# Fitting a minibinder to a CheW-like domain

The binder covers a mixed surface on a CheW-like domain-containing protein from Gammaproteobacteria. Strands there offer mostly hydrophobic side chains, while neighbouring loops and helices add both nonpolar and charged groups.

The target sequence, which may be one domain of the protein: MSSQSLDCYIIPSEPKPILLPVECVAEVVAQPVIDKLEKAPAKWMQGHVNWKGQRLPVMSYAGLLGTASDGKERPDPHLVVLNPIPNAARKAYSSLLCFGDIKRVTVEPNLEFGAPPQGGDRRYVEAVIKLGDKEFVVPKLTALSVAFAYF

The starting binder, 73 residues long: MSERLRRRRAQLGGKAFFLRYSGGLLGNPDAQRVFDILNEIGDDDDDEEVERKLDEVERLIDRIIREEERRRR

Predicted structure:
């Protein structure tokens, strides 16, 4: 089991980009059409999207952490559709909204954890990963599934 | 936290990450507990506390590996 690498997406976010294994992602959709909530209880609750005949909740991860920039329109919206968590009681698709280019990277087994992030809500952070001089946040997907239930 | 423990945390965290995401163990409660413990460790924690937490992480990782090897037999 040693020496396998892992393909991941790098997804723009604040304060650091997200690192997420590709197997956690069902699809990346450019220019999504989001049914926005007119009176959202929190900034991280963006609305819903119709995806493959399903209505999915859309979340801002930076908003959930409390680290998002205020309200400004941003270019290049993308939807990152998340696979259900294996063996979870609920098997539901969900999604993240991000702005900017999504890239792929191959992560080697000798990766390094960084310090827990300062600021923001650490309940939703699985890990900080160092790749060279850059740091990335891995979302705590089990915690996100609970947050998605509030939609 | 000492540099030795910082490196140990980083190494155990990387091992746990690959175990969980490459091994299909995202929903595994022991794998979840490993990450919960790693997230409790702060830069300002004393070395004895950090070492006890990392020892527990290592025990959990070893248990997961043994269970996965048993299942594949």
């Amino acid at each position: 089991m040693s020496s396998q690498s892992l393909d991941c997406y790098i997804i723009p976010s604040e304060p650091k980009p997200i690192l997420l294994p590709v197997e956690c992602v069902a699809e990346v959709v450019a220019q999504p059409v989001i049914d926005k909530l007119e009176k959202a209880p929190a900034k991280w609750m963006q609305g819903h999207v119709n995806w493959k005949g399903q209505r999915l909740p859309v979340m801002s991860y930076a908003g959930l952490l409390g680290t998002a920039s205020d309200g400004k329109e941003r270019p290049d919206p993308h939807l990152v559709v998340l696979n259900p968590i294996p063996n979870a009681a609920r098997k539901a698709y969900s999604s993240l909204l991000c702005f900017g280019d999504i890239k792929r990277v191959t992560v080697e087994p000798n990766l390094e954890f960084g310090a827990p992030p300062q600021g923001g809500d650490r309940r939703y952070v699985e890990a900080v990963i160092k790749l060279g001089d850059k740091e990335f946040v891995v979302p705590k997907l089990t915690a996100l599934s609970v947050a998605f239930a509030y939609f | 936290m000492s540099e030795r423990l910082r490196r140990r945390r980083a190494q155990l965290g990387g091992k746990a990450f690959f175990l969980r995401y490459s091994g299909g163990l995202l929903g595994n409660p022991d794998a979840q507990r490993v990450f919960d413990i790693l997230n409790e460790i702060g830069d300002d924690d004393d070395d004895e506390e950090v070492e006890r937490k990392l020892d527990e992480v290592e025990r959990l990782i070893d248990r997961i590996i043994r269970e996965e090897e048993r299942r594949r037999r």

All structures and effects here come from computational prediction, and none is measured. Each candidate is a mutation of the parent, the best design so far, and is compared with it.

## F18→Y

Binder F18, in the first helix, packs against target S5, L6, V107, E108, P109 and L111. Is binding lost with F18→Y?

Prediction: No, it's gained. Tyrosine rests on target Q4 and L6, a narrower footprint, so the contacts alone don't explain the gain. Its hydroxyl may suit this polar edge. This candidate becomes the parent.

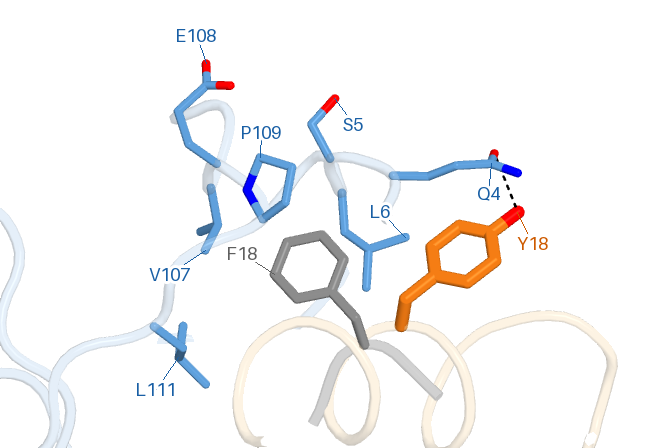
F18→Y beside target Q4, S5, L6, V107, E108, P109 and L111, with the old side chain gray, the new one orange and target residues blue. Only one of the repeated predictions is pictured each time, with dashes for its possible hydrogen bonds; only those that persist from model to model count as bonds in the text.

## F17→L

Next door, binder F17 sits in a hydrophobic patch formed by target L6, C8, P21, V107, L111 and V138. How would you rate F17→L: helps, hurts, or neutral?

Prediction: Neutral. Leucine keeps target L6, L111 and V138, while binder Y21 gains contacts with target L20, E126 and the P139 backbone. A smaller nonpolar side chain apparently suffices, perhaps because Y21 compensates. The parent stays.

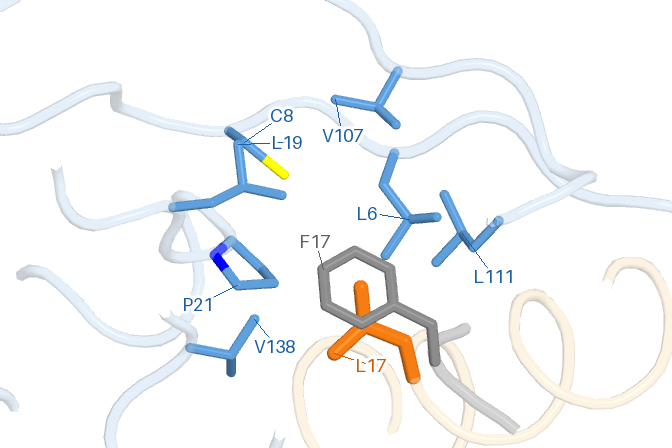
F17→L with target L6, C8, L19, P21, V107, L111 and V138.

## F17→W

Tryptophan puts a larger ring system where binder F17 meets that patch. Briefly, what does F17→W do to binding?

Prediction: No real effect. It reaches target L19, gives up V107 and keeps the rest. The patch seems forgiving about size, and the parent keeps F17.

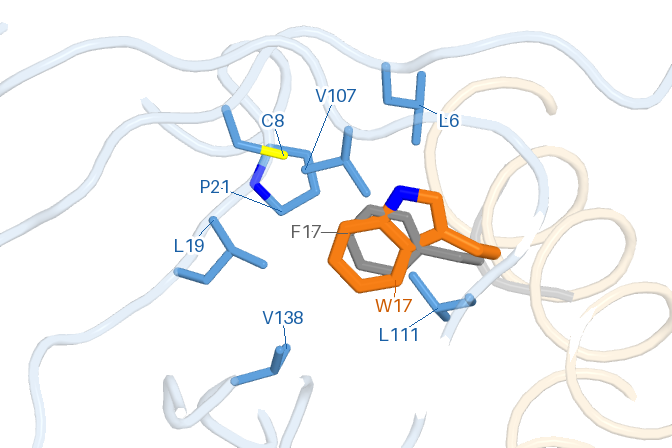
F17→W with target L6, C8, L19, P21, V107, L111 and V138.

## L38→H

Binder L38, in the second helix, leans on target F113. Would L38→H bind any differently from the parent?

Prediction: No, essentially no differently. Histidine also lies against F113, where binder F35 gains contact and binder R9 loses it. A flat ring can probably stand in for leucine here. L38 is retained.

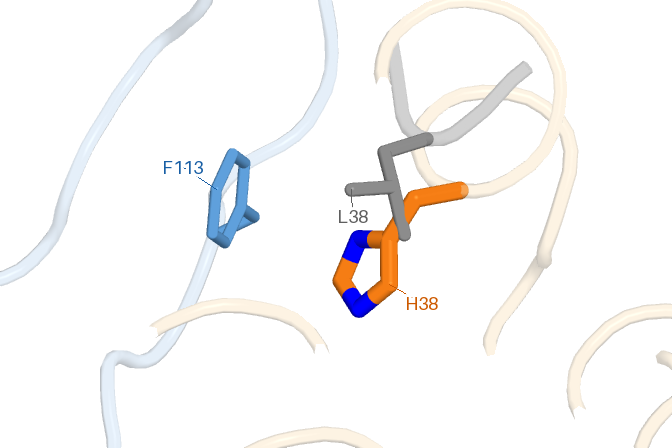
L38→H with target F113.

## F35→Y

A helical turn away, binder F35 rests on target E126 and A127. Is F35→Y an improvement on the parent?

Prediction: No, a step backward. Tyrosine keeps both neighbours and adds target F113, so the contacts don't account for the decline. Its hydroxyl may be partly buried without a good partner. F35 stays.

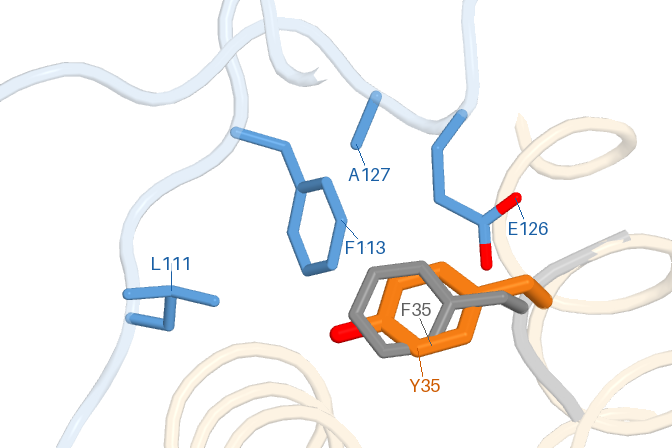
F35→Y with target L111, F113, E126 and A127.

## G24→A

Binder G24, in the loop after the first helix, only grazes target P86 and N87. How does G24→A look for binding?

Prediction: Unremarkable, with binding about unchanged. The alanine's backbone forms a hydrogen bond with N87, but a bond that probably competes with water may be worth little. The mutation is not kept.

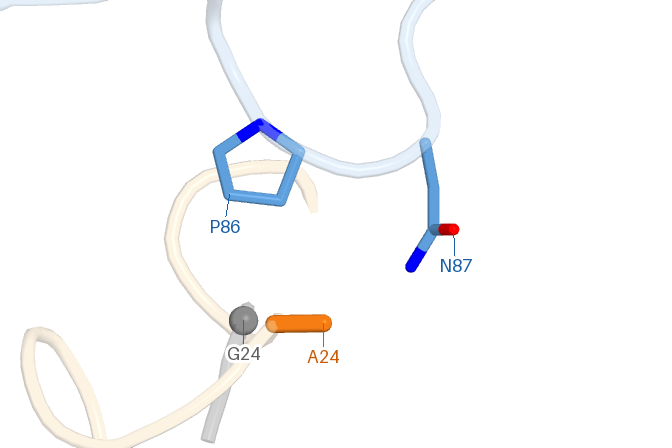
G24→A with target P86 and N87.

## R9→K

Binder R9, in the first helix, lies against target F113. Is binding lost with R9→K?

Prediction: No, it's preserved. Lysine also rests on F113, as binder F35 now does. Both arginine and lysine are long and positively charged, which likely makes them interchangeable in this pose. The parent keeps R9.

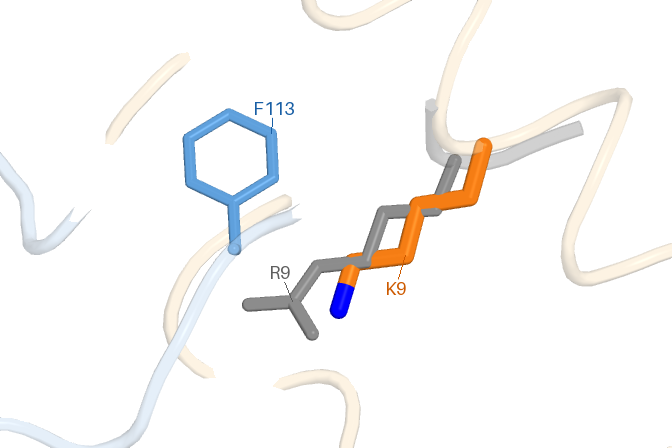
R9→K with target F113.

## Y21→L

Binder Y21, late in the first helix, packs against target P21, C24 and V138. Does Y21→L help, hurt, or leave binding alone?

Prediction: It hurts badly. The complex can no longer be modelled with confidence, so there are no new contacts to trust. Hydrophobicity alone seems insufficient, since leucine lacks tyrosine's reach, ring and hydroxyl. Y21 stays.

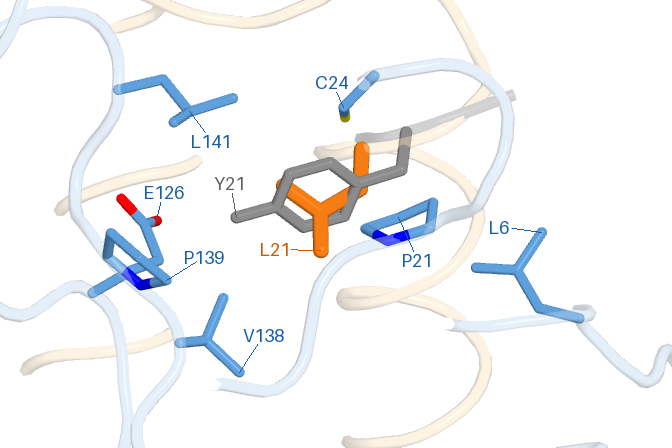
Y21→L with target L6, P21, C24, E126, V138, P139 and L141.

## Q11→T

Binder Q11, in the first helix, brushes target M1, P109 and N110. In brief, what is the effect of Q11→T on binding?

Prediction: None to speak of. Threonine just skims P109 and N110. The position appears too peripheral for this polar exchange to matter, and the parent is unchanged.

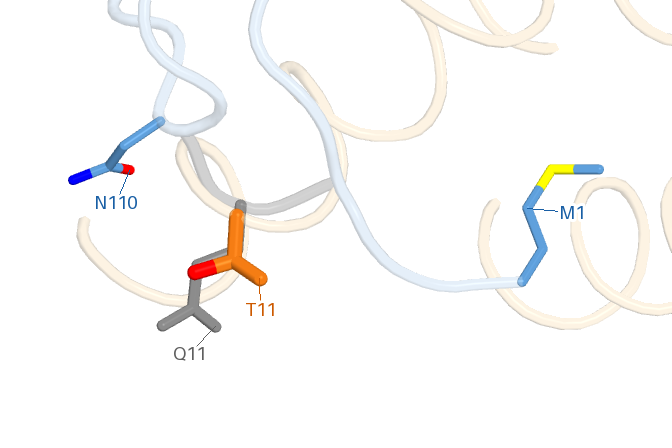
Q11→T with target M1 and N110.

## Y18→G

Binder Y18 rests on target Q4 and L6, and glycine has no side chain. Would Y18→G bind any differently from the parent?

Prediction: Yes, more weakly. Glycine makes no lasting contact with the target. Lost packing is the likely cause, and glycine's flexibility may also loosen the helix. Y18 remains.

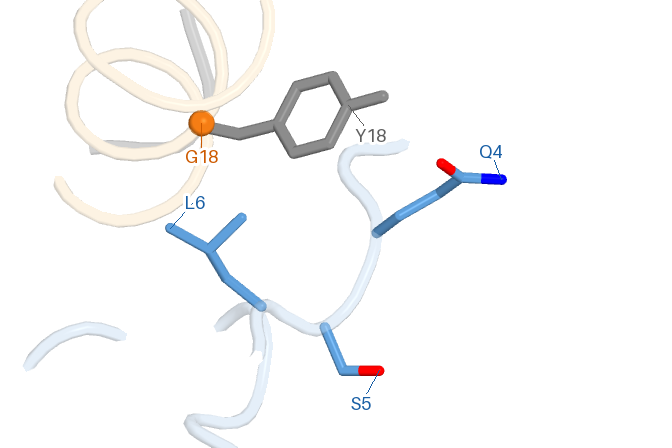
Y18→G with target Q4, S5 and L6.

## G24→N

Asparagine puts an amide where binder G24 grazes target P86 and N87. Does G24→N improve on the parent?

Prediction: No, the two are roughly equal. Asparagine settles against P86, while binder F35 picks up target F113 and binder N39 picks up target P117. These additions seem to contribute little, and G24 stays.

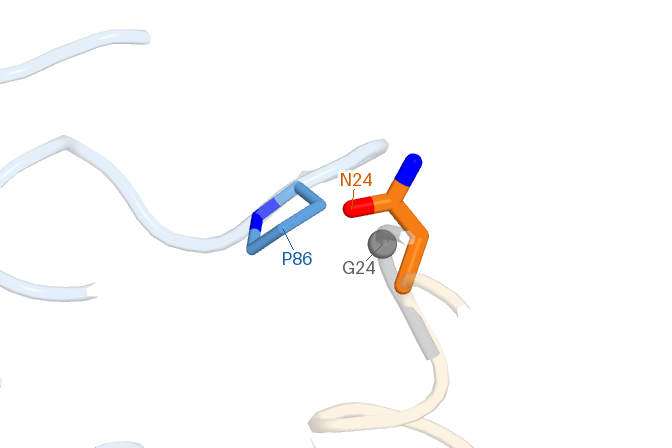
G24→N with target P86.

## Y21→A

Alanine leaves only a methyl group where binder Y21 meets target P21, C24 and V138. How does Y21→A look for binding?

Prediction: Very poor; binding deteriorates sharply. As with leucine, no reliable arrangement of the complex emerges. Tyrosine appears to be an anchor, though neither mutation separates the role of its ring from that of its hydroxyl. The parent keeps it.

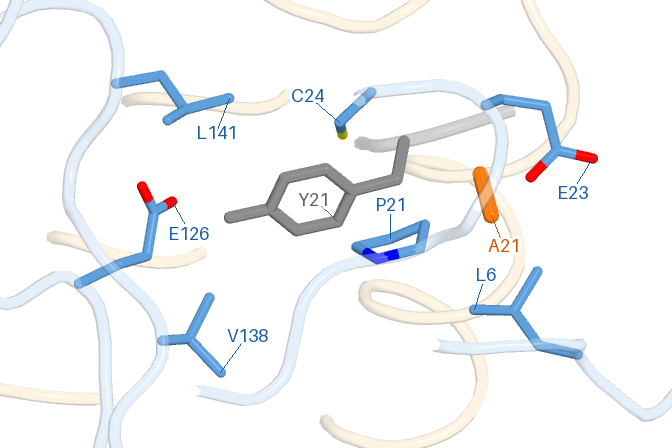
Y21→A with target L6, P21, E23, C24, E126, V138 and L141.

## F17→Y

This mutation adds a hydroxyl to binder F17, which lies among target L6, C8, P21, V107, L111 and V138. Is binding lost with F17→Y?

Prediction: Yes, binding declines. Tyrosine trades target V107 for L19, just as tryptophan does without penalty, so size is an unlikely cause. More probably, the hydroxyl is costly to strip of water in such a greasy site. F17 is retained.

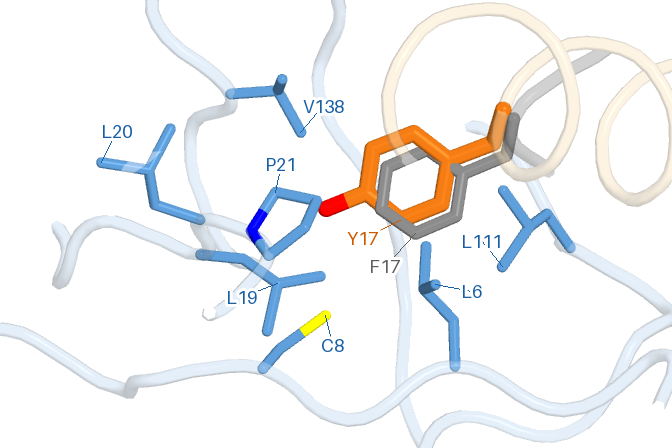
F17→Y with target L6, C8, L19, L20, P21, L111 and V138.

## G24→R

Arginine brings length and charge to binder G24's spot beside target P86 and N87. How would you rate G24→R: helpful, harmful, or neutral?

Prediction: Neutral. Arginine packs against P86 and forms a hydrogen bond with N87. Three quite different replacements all tie with glycine, suggesting an exposed position where extra contacts count for little. The parent stays.

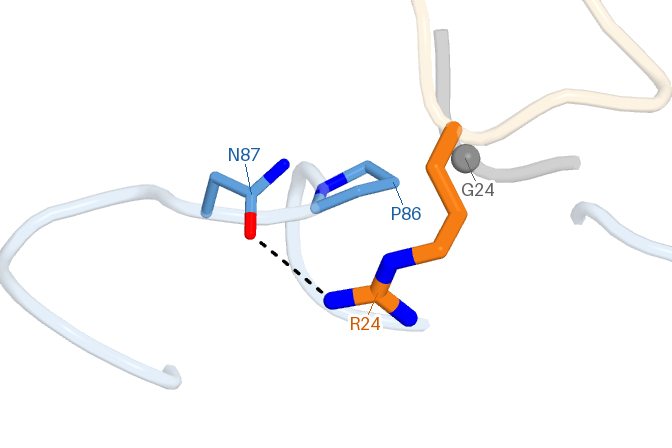
G24→R with target P86 and N87.

## G23→Y

Binder G23, at the end of the first helix, has no consistent contact with the target. Briefly, what does G23→Y do to binding?

Prediction: It improves it. Tyrosine only brushes target Q4, but the binder shifts. Binder R9 gains packing with target P116 and a hydrogen bond to the target's G114 backbone, and binder A10 switches its backbone hydrogen bond from target L111 to F113. Binder F17 and R20 lose packing with target C8 and E126, respectively.

The benefit may be indirect, coming from the new pose or a steadier helix. This candidate becomes the parent.

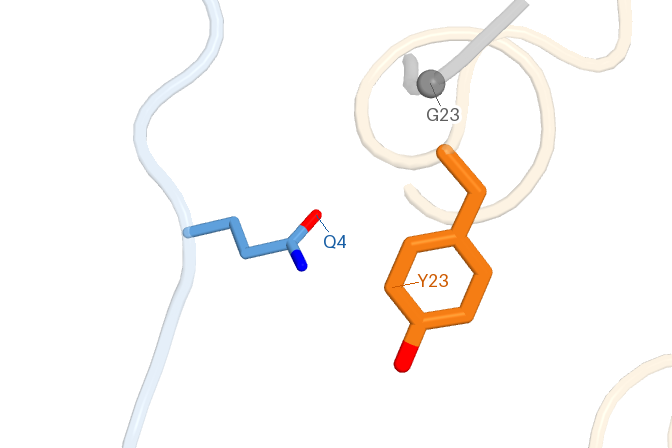
G23→Y with target Q4, the old binder laid onto the new pose.

## R9→S

In this parent, binder R9 lies against target F113 and P116 and bonds to the target's G114 backbone. Would R9→S bind any differently?

Prediction: Yes, far more weakly. Serine merely grazes target L111, and the binder shifts. Binder A10 bonds to L111 again, and binder Y18 loses a hydrogen bond to the target's Q4 backbone. Given lysine's tie in the earlier parent, length, positive charge or both may be needed here. R9 stays.

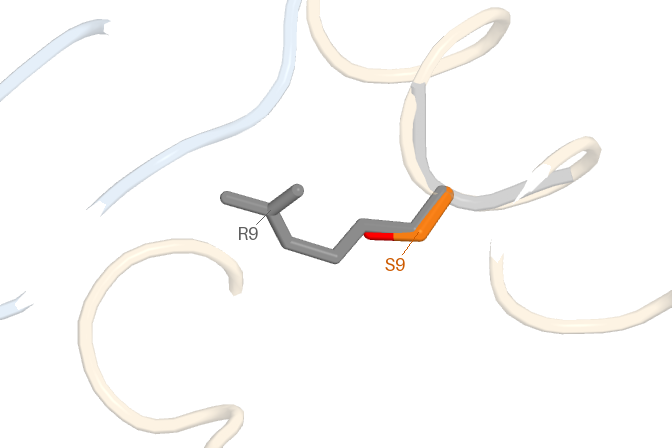
R9→S, the old binder laid onto the new pose, with no target residue near enough to draw.

## G27→E

Binder G27, in the loop, makes only glancing contact with target P86 and N87. Is G27→E an improvement on the parent?

Prediction: Yes, an improvement. Glutamate packs against target I85, and the pose shifts. Binder A10 gains target N110 and a backbone hydrogen bond with L111, and binder F17 regains target C8. Binder R9 lets go of target F113, G114 and P116, so those contacts evidently aren't required in every pose.

No salt bridge appears for the glutamate, so its packing or a less flexible loop may be responsible. This candidate becomes the parent.

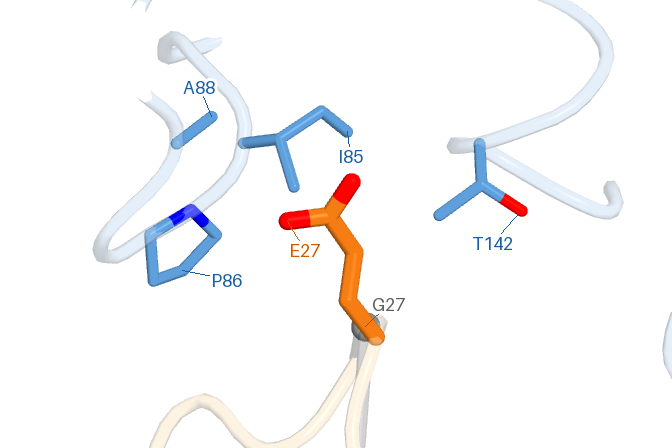
G27→E with target I85, P86, A88 and T142, the old binder laid onto the new pose.

## R20→N

Binder R20, in the first helix, forms a salt bridge with target E126. How does R20→N look for binding?

Prediction: Poor; binding deteriorates. Short and uncharged, asparagine holds no steady contact, and binder Q32 also loses its hydrogen bond to E126. New packing elsewhere, including binder F17 on target V138, apparently cannot replace these polar links. R20 is kept.

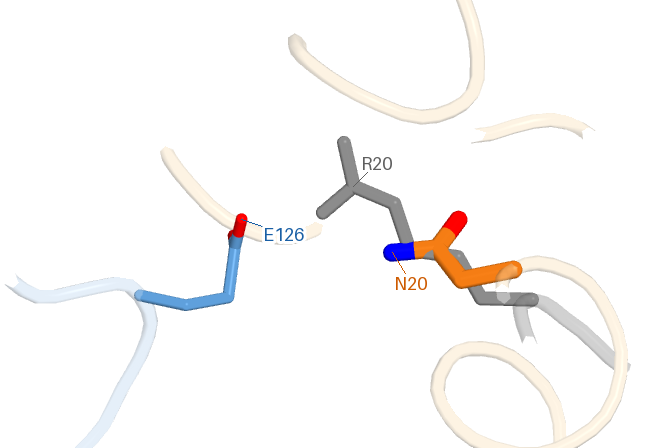
R20→N with target E126.

## The best design

The best design carries F18→Y/G23→Y/G27→E. Its interface is modelled with confidence, and it is predicted to bind far better than the starting binder.

Its sequence: MSERLRRRRAQLGGKAFYLRYSYGLLENPDAQRVFDILNEIGDDDDDEEVERKLDEVERLIDRIIREEERRRR

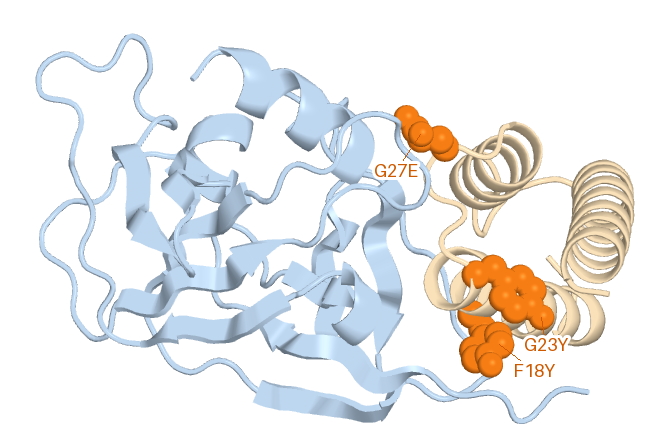
The final complex, with the target pale blue, the binder pale orange and the side chains that differ from the start as orange spheres.

## What this target wants

The predictions favor a hydrophobic core supplied by the binder's first helix. Position 21 does best with tyrosine against target P21 and C24. Position 17 accepts phenylalanine, leucine or tryptophan on the patch around target L6 and L111. Position 18, by target Q4, prefers tyrosine to phenylalanine.

Beside that core, they favor arginine at binder position 20 to pair with target E126, and phenylalanine at 35 with leucine or histidine at 38 near target F113. Binder position 9 does well with a long, positive side chain, although its contacts depend on the pose. Tyrosine at 23 and glutamate at 27 both beat glycine, perhaps partly by reseating the binder, while 11 and 24 tolerate the changes tried.

The predictions argue against tyrosine at binder positions 17 and 35, leucine or alanine at 21, glycine at 18, serine at 9 and asparagine at 20. On this surface, matching each side chain's chemistry to its site appears to matter more than adding contacts.